Q: The target is a bacterial YCII-related domain-containing protein: MPNYLLAYHGGGEPESEEAQAAVMLAWNEWLEATGEAMLDLGSPVGATMTVGSDGAVGPAPADPVSGYSIIEADDMDAALEIAKGCPVLADGGSVEVSELVDMEFDDEDDDDDEDEDEDD
The starting binder is an antibody Fv, numbered sequentially along each chain: VH: QVQLKQSDAELVKPGASVKISCKASGYSSTNHFMHWVKQKPEQGLDWIGYILPALDITKYNEKFKDKVTLTADKSSSTASMHLNSLTSEDSAVYFCKRRDPYGEYWGQGTTLTVSS VL: DILMTQSHKFMSTSVGDRVSITCKASQDISNKLAWYQQKPGRSPKVLIYSATSRYTGVPDRFTGSGSGTDFTLTISNVQSEDLTDYFCQQYYSLPYTFGVGTKLELK

Predicted structure:
């Protein structure tokens, strides 16, 4: 089952304690509805700079990433359905949804309780 | 890789309280749900609840909400489950569990024995 | 609460056989079902998530099938180490709930 990057853009800070409480309630409800599909809540993003192909450091792009999360979904349509519920949309932000591609070989189970999977 | 290490087995008297801890090692984990699960001998598993430390969000299975309090210490990457007013029905193995993009991880379990 | 029913608490099988363990949800849970294996004295180990997706490192003799309310874990070519407990779990809605489990025993 594929993983998806949710890259957040925009969104605002709440201007009052009432607005902040409403934002947190919306996140709580969305996270409950998303359930086990939410693999990593991610982090808000602070200062952004760009390194060009020549190694030169420049400013952030016009619409920088403001945060991210990682979810799992059956397909892009399912991932988009989850993203449509994200509270960042109500704050005037957007969610960029990208499928993550697995580029590694892994033929062992990484279960952490030492029930080792010896199948190869 | 993340490992979840739980506190040692507890032998306690009825009416007491206990705190079971679960410490994540490796990749830091305030952004991941930490779930708690109860298993009594020869019975199925009961989902107790979860905590998401980054947003201080908790949810409880209704059958445990008056028995259990879930907390987390972000600085030590430790989640804790506090059980109050213990009875013999609370004797069980308790697990913490986390799921992330790299896997699903279970603590080793903490055996709680409430002796009459 | 969504009740997860495993109709057989015990099932007898032989090494090399094909066995199917069933799980029925009391309402439609889409594909939001996991299968767990648990050996005595150990933590549960996830085998299947999203009803049919095998977790990395799980042998291909373990196959999940079904959606909605009726789910099956099939073990082809049963090995002696497979003779242990299996649980289903729904994660469609809170509270998450487990089946009571099915123990595979040697015939």
């Amino acid at each position: 089952m594929p993983n998806y990057l949710l890259a957040y853009h925009g969104g605002g800070e709440p201007e009052s304690e009432e607005a902040q409480a409403a934002v947190m309630l919306a996140w709580n409800e969305w996270l409950e509805a998303t359930g086990e599909a939410m693999l990593d809540l991610g982090s808000p993003v602070g200062a952004t700079m760009t390194v060009g192909s020549d190694g030169a450091v420049g400013p952030a792009p016009a619409d920088p990433v403001s945060g991210y999360s990682i979810i799992e979904a059956d397909d892009m349509d399912a991932a988009l359905e989850i993203a449509k519920g994200c509270p960042v949309l109500a704050d005037g932000g957007s969610v960029e949804v990208s499928e993550l591609v697995d580029m590694e070989f892994d033929d062992e189970d990484d279960d952490d309780d030492e029930d080792e999977d010896e199948d190869d | 890789q993340v490992q979840l290490k739980q506190s040692d087995a507890e032998l306690v008297k009825p009416g007491a309280s206990v705190k079971i801890s679960c410490k994540a090692s490796g990749y830091s984990s305030t952004n991941h749900f930490m779930h708690w699960v109860k298993q009594k001998p020869e019975q199925g598993l009961d989902w107790i609840g979860y905590i998401l430390p980054a947003l201080d969000i908790t949810k409880y299975n209704e059958k445990f909400k008056d028995k259990v309090t879930l907390t987390a210490d972000k600085s030590s990457s430790t989640a804790s489950m506090h059980l109050n007013s213990l009875t013999s029905e609370d004797s069980a193995v308790y697990f913490c569990k986390r799921r992330d993009p790299y896997g699903e991880y279970w603590g080793q379990g903490t055996t709680l024995t409430v002796s009459s | 609460d969504i009740l997860m029913t495993q109709s057989h608490k015990f099932m007898s099988t032989s090494v090399g056989d094909r066995v199917s363990i069933t799980c029925k949800a009391s309402q439609d849970i889409s594909n939001k079902l996991a299968w767990y294996q648990q050996k005595p004295g150990r933590s549960p180990k996830v085998l299947i998530y999203s009803a049919t997706s095998r977790y990395t490192g799980v042998p291909d003799r373990f196959t999940g099938s079904g959606s909605g309310t009726d789910f099956t874990l099939t073990i082809s070519n049963v090995q002696s180490e497979d003779l242990t407990d299996y649980f289903c779990q729904q994660y469609y809605s809170l509270p998450y709930t487990f089946g009571v489990g099915t123990k595979l025993e040697l015939k």
Where does it sit?

A: On an acid-rich surface. The target presents a helix running through M24, W27, N28, L31 and E32, a loop spanning G35 to G42, and nearby M1, N3, I70, E72 and D74. All structures and effects here are computed predictions, not measurements.

Q: The starting design is the current lead. Does VH L55->F, in CDR-H2, compromise recognition of the target?

A: Yes, predicted recognition suffers. Leucine rests against target M24 and L41. The ring also reaches W27, N28 and L31, but the binder shifts and VH N31 stops packing against target G42. The extra bulk may disturb the fit.

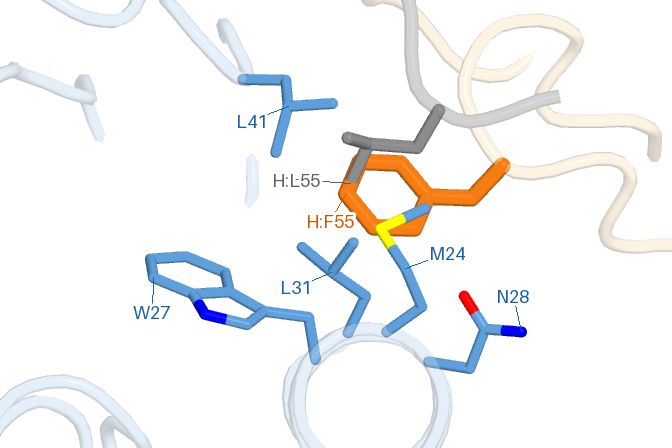
VH L55->F by target M24, W27, N28, L31 and L41, with the old side chain gray, the new orange and the target blue. Here and below, any dashes link polar atoms that lie close in one sampled model; a bond that most other predictions lack is treated as absent in the text.

Q: Do VH L55->R and P101->S, with VL Y49->R and T56->D, give a gain in affinity?

A: No, predicted affinity is about unchanged, so the lead stays. VH R55 keeps target L41 but loses M24. VH S101 trades packing against target L39, D40 and I70 for a backbone hydrogen bond to N3. VL R49 leaves target M1 for salt bridges with E36 and E72, while VL position 56 stays out of contact. New charge pairs may offset lost packing.

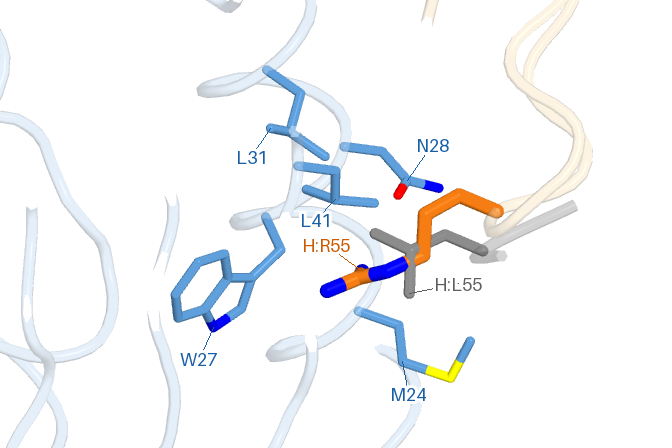
VH L55->R by target M24, W27, N28, L31 and L41.

Q: What happens to binding with VH L55->W?

A: Predicted binding falls sharply. Leucine fits against target M24 and L41, but tryptophan leaves the binder without a reliable placement. Like phenylalanine, it may be too bulky here.

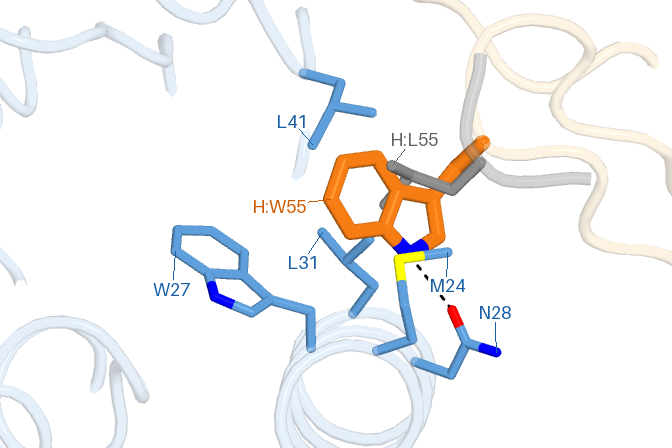
VH L55->W by target M24, W27, N28, L31 and L41.

Q: Is VH K97->R, in CDR-H3, better, worse or the same as the current lead?

A: Far better in the prediction, and it becomes the lead. Lysine only grazes target E36, whereas arginine forms a salt bridge with it as the binder shifts. Its longer reach and broad charged tip probably suit that carboxylate.

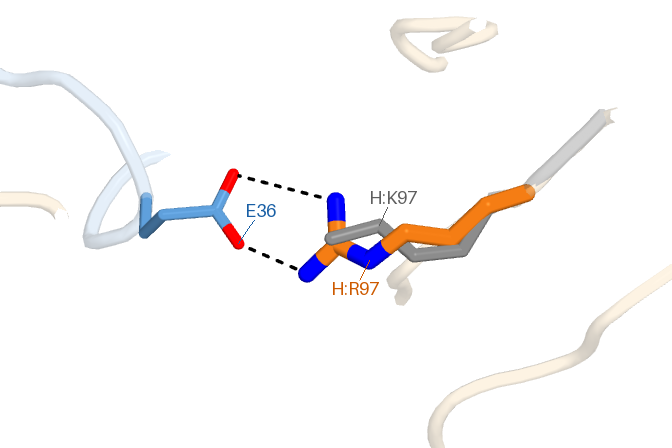
VH K97->R by target E36.

Q: Assess whether VH R99->G damages binding.

A: It does; predicted binding suffers badly. This CDR-H3 arginine hydrogen-bonds to the backbone of target E36, lies against L39 and forms a salt bridge with E72. Glycine has no side chain for any of that, and no dependable complex emerges.

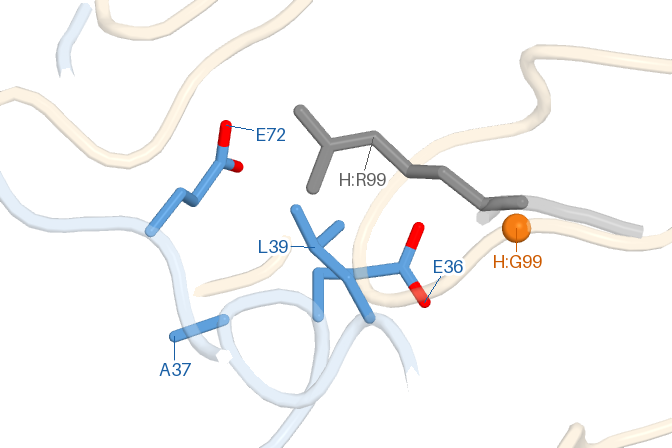
VH R99->G overlaid on the earlier pose, by target E36, A37, L39 and E72.

Q: Does VH D100->E, next along that loop, compromise recognition?

A: Yes, predicted recognition weakens. Either acid merely brushes target L39. However, VH H35 loses its hydrogen bond to target E36, and VH P101 comes away from D40. The longer side chain may unsettle its neighbours.

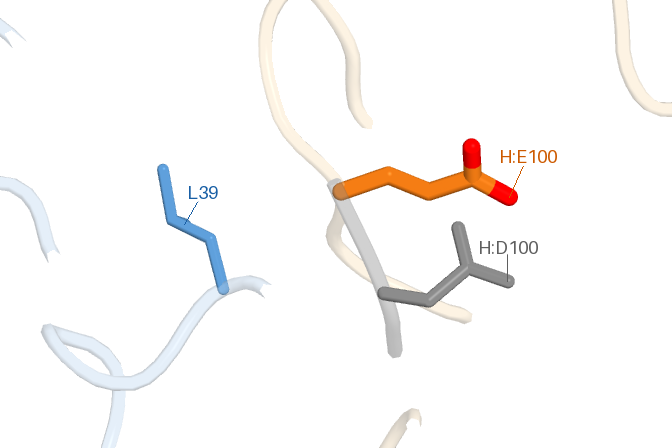
VH D100->E by target L39.

Q: Is VH H32->F, in CDR-H1, a gain-of-affinity mutation?

A: No, it greatly reduces predicted affinity, and the binder's placement becomes uncertain. Histidine lies against target D40, and a wholly nonpolar ring is probably a poor partner for that acid.

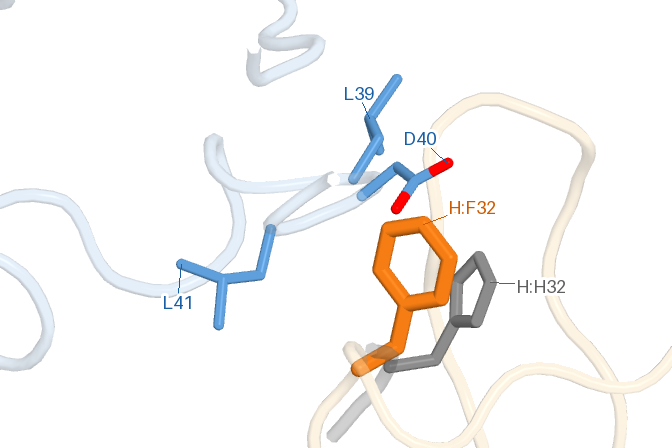
VH H32->F overlaid on the earlier pose, by target L39, D40 and L41.

Q: What happens to binding with VH Y50->D, in CDR-H2?

A: Predicted binding decreases. Tyrosine only skims target E32, and aspartate makes no lasting contact. VH F33 also loses target L31, and VH H35 its bond to E36. The ring may support these neighbours, and an added acid may be unwelcome near E32.

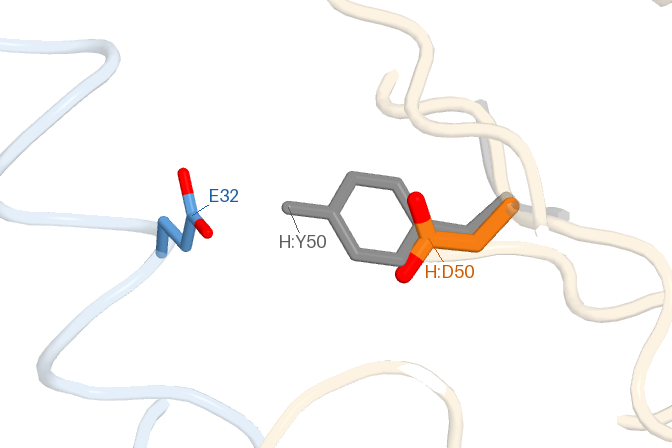
VH Y50->D by target E32.

Q: Is VH F33->W, R97->F and D100->V with VL Y96->L better, worse or the same?

A: Far worse by prediction, with no trustworthy pose. In the lead, VH F33 packs against target L31 and M38, VH D100 grazes L39, and VH R97 and VL Y96 meet E36. Losing the arginine's salt bridge is a plausible cause, but the mutations cannot be separated.

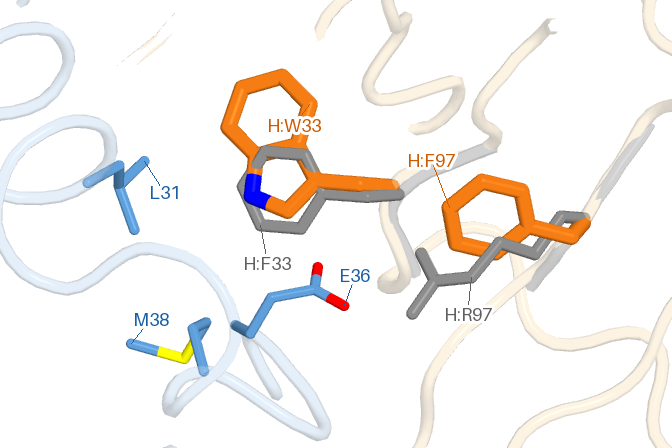
VH F33->W and R97->F overlaid on the earlier pose, by target L31, E36 and M38.

Q: Assess whether VH S28->R, H32->T, F33->L and R97->K together damage binding.

A: They do; predicted binding drops steeply, and the binder cannot be placed reliably. VH S28 has no stable contact to lose. The others shrink the partners of target D40, L31 and M38, and undo the arginine at E36. Any of these could contribute.

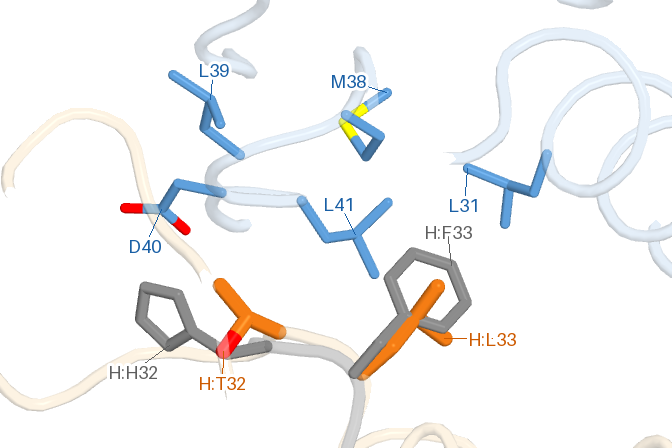
VH F33->L and H32->T overlaid on the earlier pose, by target L31, M38, L39, D40 and L41.

Q: Does VH D100->M compromise recognition?

A: Yes, severely in the model, with no convincing pose. Aspartate's slight contact with target L39 doesn't explain this. Since glutamate also does worse, the short acid may help shape CDR-H3.

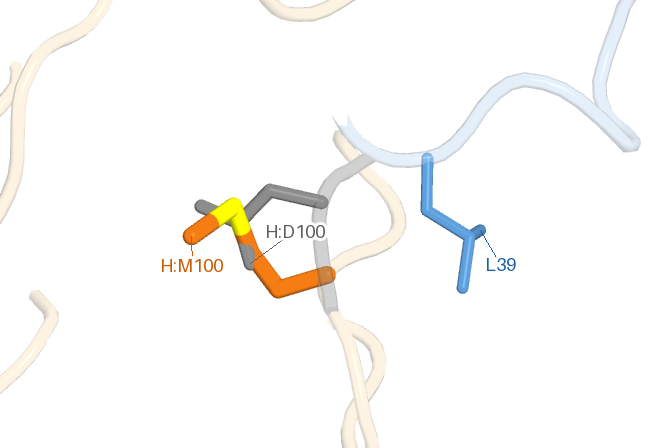
VH D100->M by target L39.

Q: Is VH R99->L a gain-of-affinity mutation?

A: No, predicted affinity falls a long way, and the complex is uncertain. Leucine could in principle pack against target L39, but cannot replace arginine's bonds to E36 and E72. As with glycine, the missing charge probably matters.

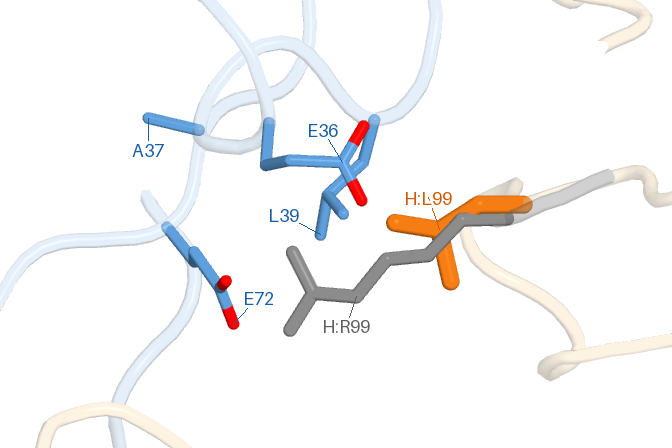
VH R99->L overlaid on the earlier pose, by target E36, A37, L39 and E72.

Q: What happens to binding with VH H32->R?

A: Predicted binding increases, making this the lead. Arginine keeps histidine's packing against target D40 and adds a salt bridge, while VH N31 gains a hydrogen bond to the same acid. A dependable positive charge seems to suit D40.

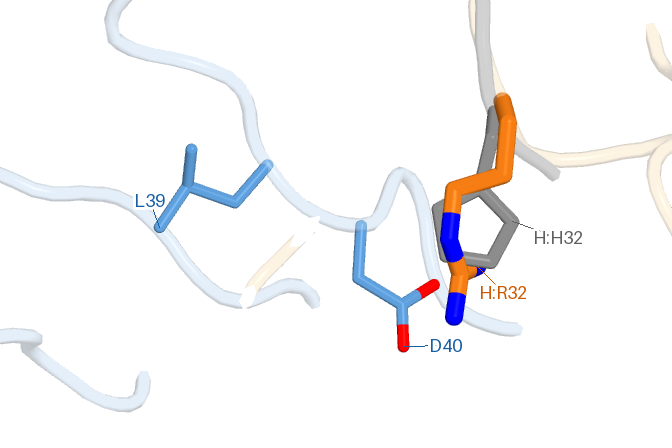
VH H32->R by target L39 and D40.

Q: Is VL Y91->F, in CDR-L3, better, worse or the same?

A: Far worse in the prediction, which settles on no reliable pose. Tyrosine packs against target E36, and phenylalanine removes only its hydroxyl. The contacts don't account for so large an effect.

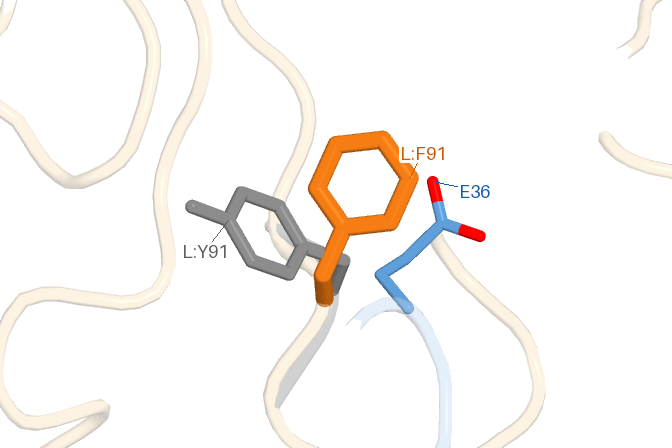
VL Y91->F overlaid on the earlier pose, by target E36.

Q: Assess whether VH N31->T, L55->M and R99->K with VL Y91->F damage binding.

A: They don't; predicted binding improves, and the whole set enters the lead. VH T31 keeps the hydrogen bonds to target D40 and the L41 backbone, losing that to G42. Flexible VH M55 adds target W27 to M24 and L41. VH K99 gives up the E36 backbone bond but retains L39 and the E72 salt bridge. VL F91 still packs against target E36, although VL Y96 no longer does. No single mutation can take the credit, and the effect of VL Y91->F evidently depends on context.

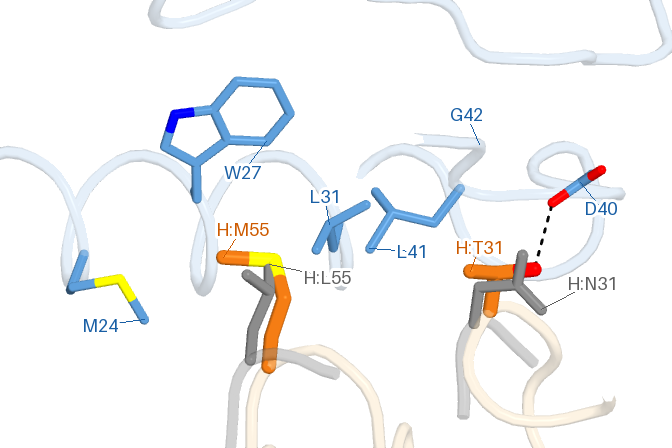
VH N31->T and L55->M by target M24, W27, L31, D40, L41 and G42.

Q: Do VH R32->I, Y50->D, I57->V and K59->N compromise recognition?

A: Yes, predicted recognition is much poorer, and the binder sits differently. VH I32 loses the salt bridge to target D40 and only grazes N28, L31 and L41. VH D50 has no lasting contact, and VH V57 moves from target N28 to A21. VH N59 just brushes L25, without lysine's hydrogen bond to N28 or salt bridge to E32. Removing positive charges while adding an acid probably suits this surface poorly.

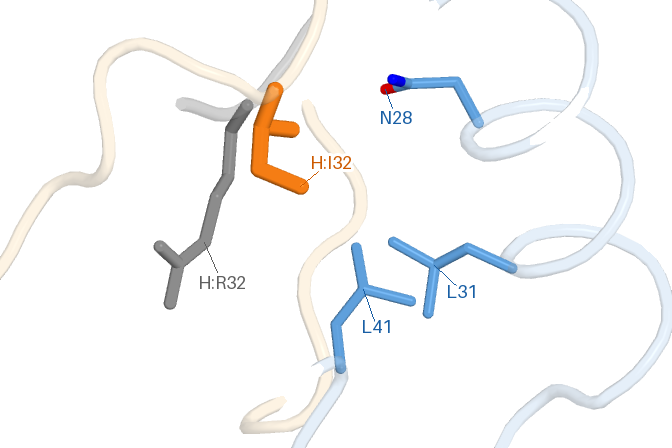
VH R32->I, with the old binder overlaid on the new pose, by target N28, L31 and L41.

Q: Do VH M55->F, R97->K and K99->R with VL Y55->H give a gain in affinity?

A: No, predicted affinity is far lower. VH F55 adds target L31, but the binder shifts and VH K97 loses the E36 salt bridge. VH R99 holds L39 and E72 as lysine does, and VL position 55 stays out of contact. VH H35 and VL Y96 regain target E36, while VH K59 loses its bond to N28 and VL Y49 leaves M1. Earlier rounds make VH F55 and K97 the likely liabilities.

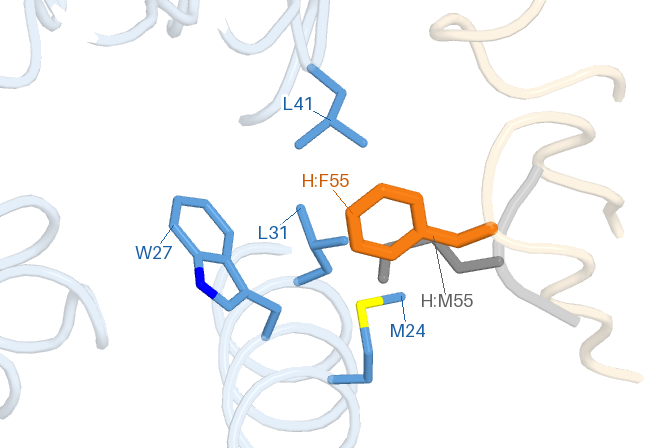
VH M55->F by target M24, W27, L31 and L41.

Q: Which design comes out best overall?

A: The one carrying VH N31->T, H32->R, L55->M, K97->R and R99->K with VL Y91->F. It is predicted to bind far better than the start, with a confidently modelled interface.
Its sequence is: VH: QVQLKQSDAELVKPGASVKISCKASGYSSTTRFMHWVKQKPEQGLDWIGYILPAMDITKYNEKFKDKVTLTADKSSSTASMHLNSLTSEDSAVYFCRRKDPYGEYWGQGTTLTVSS VL: DILMTQSHKFMSTSVGDRVSITCKASQDISNKLAWYQQKPGRSPKVLIYSATSRYTGVPDRFTGSGSGTDFTLTISNVQSEDLTDYFCQQFYSLPYTFGVGTKLELK

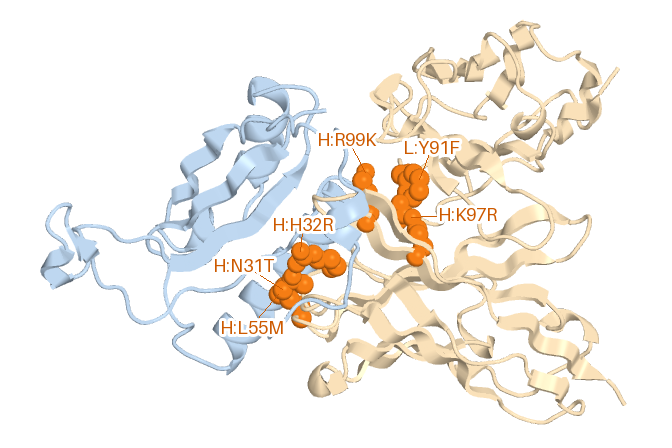
The final complex, with the target pale blue, the binder pale orange and side chains that differ from the start as orange spheres.

Q: What does this target want from a binder?

A: The predictions favor positive charges facing its acids: VH R97 at target E36, VH R32 at D40, lysine or arginine at VH 99 for E72, and VH K59 at E32. The two arginines have the clearest support, each improving predicted binding as a lone mutation.

Around these, the models favor leucine or methionine at VH 55 against target M24 and L41, while retaining VH F33 against M38 and VH P101 against L39, D40 and I70. VH Y50 and D100 are best kept despite their slight contacts.

They disfavor large rings at VH 55, nonpolar residues at VH 32, loss of charge at VH 99 and aspartate at VH 50. VL Y91->F fares well only alongside other mutations.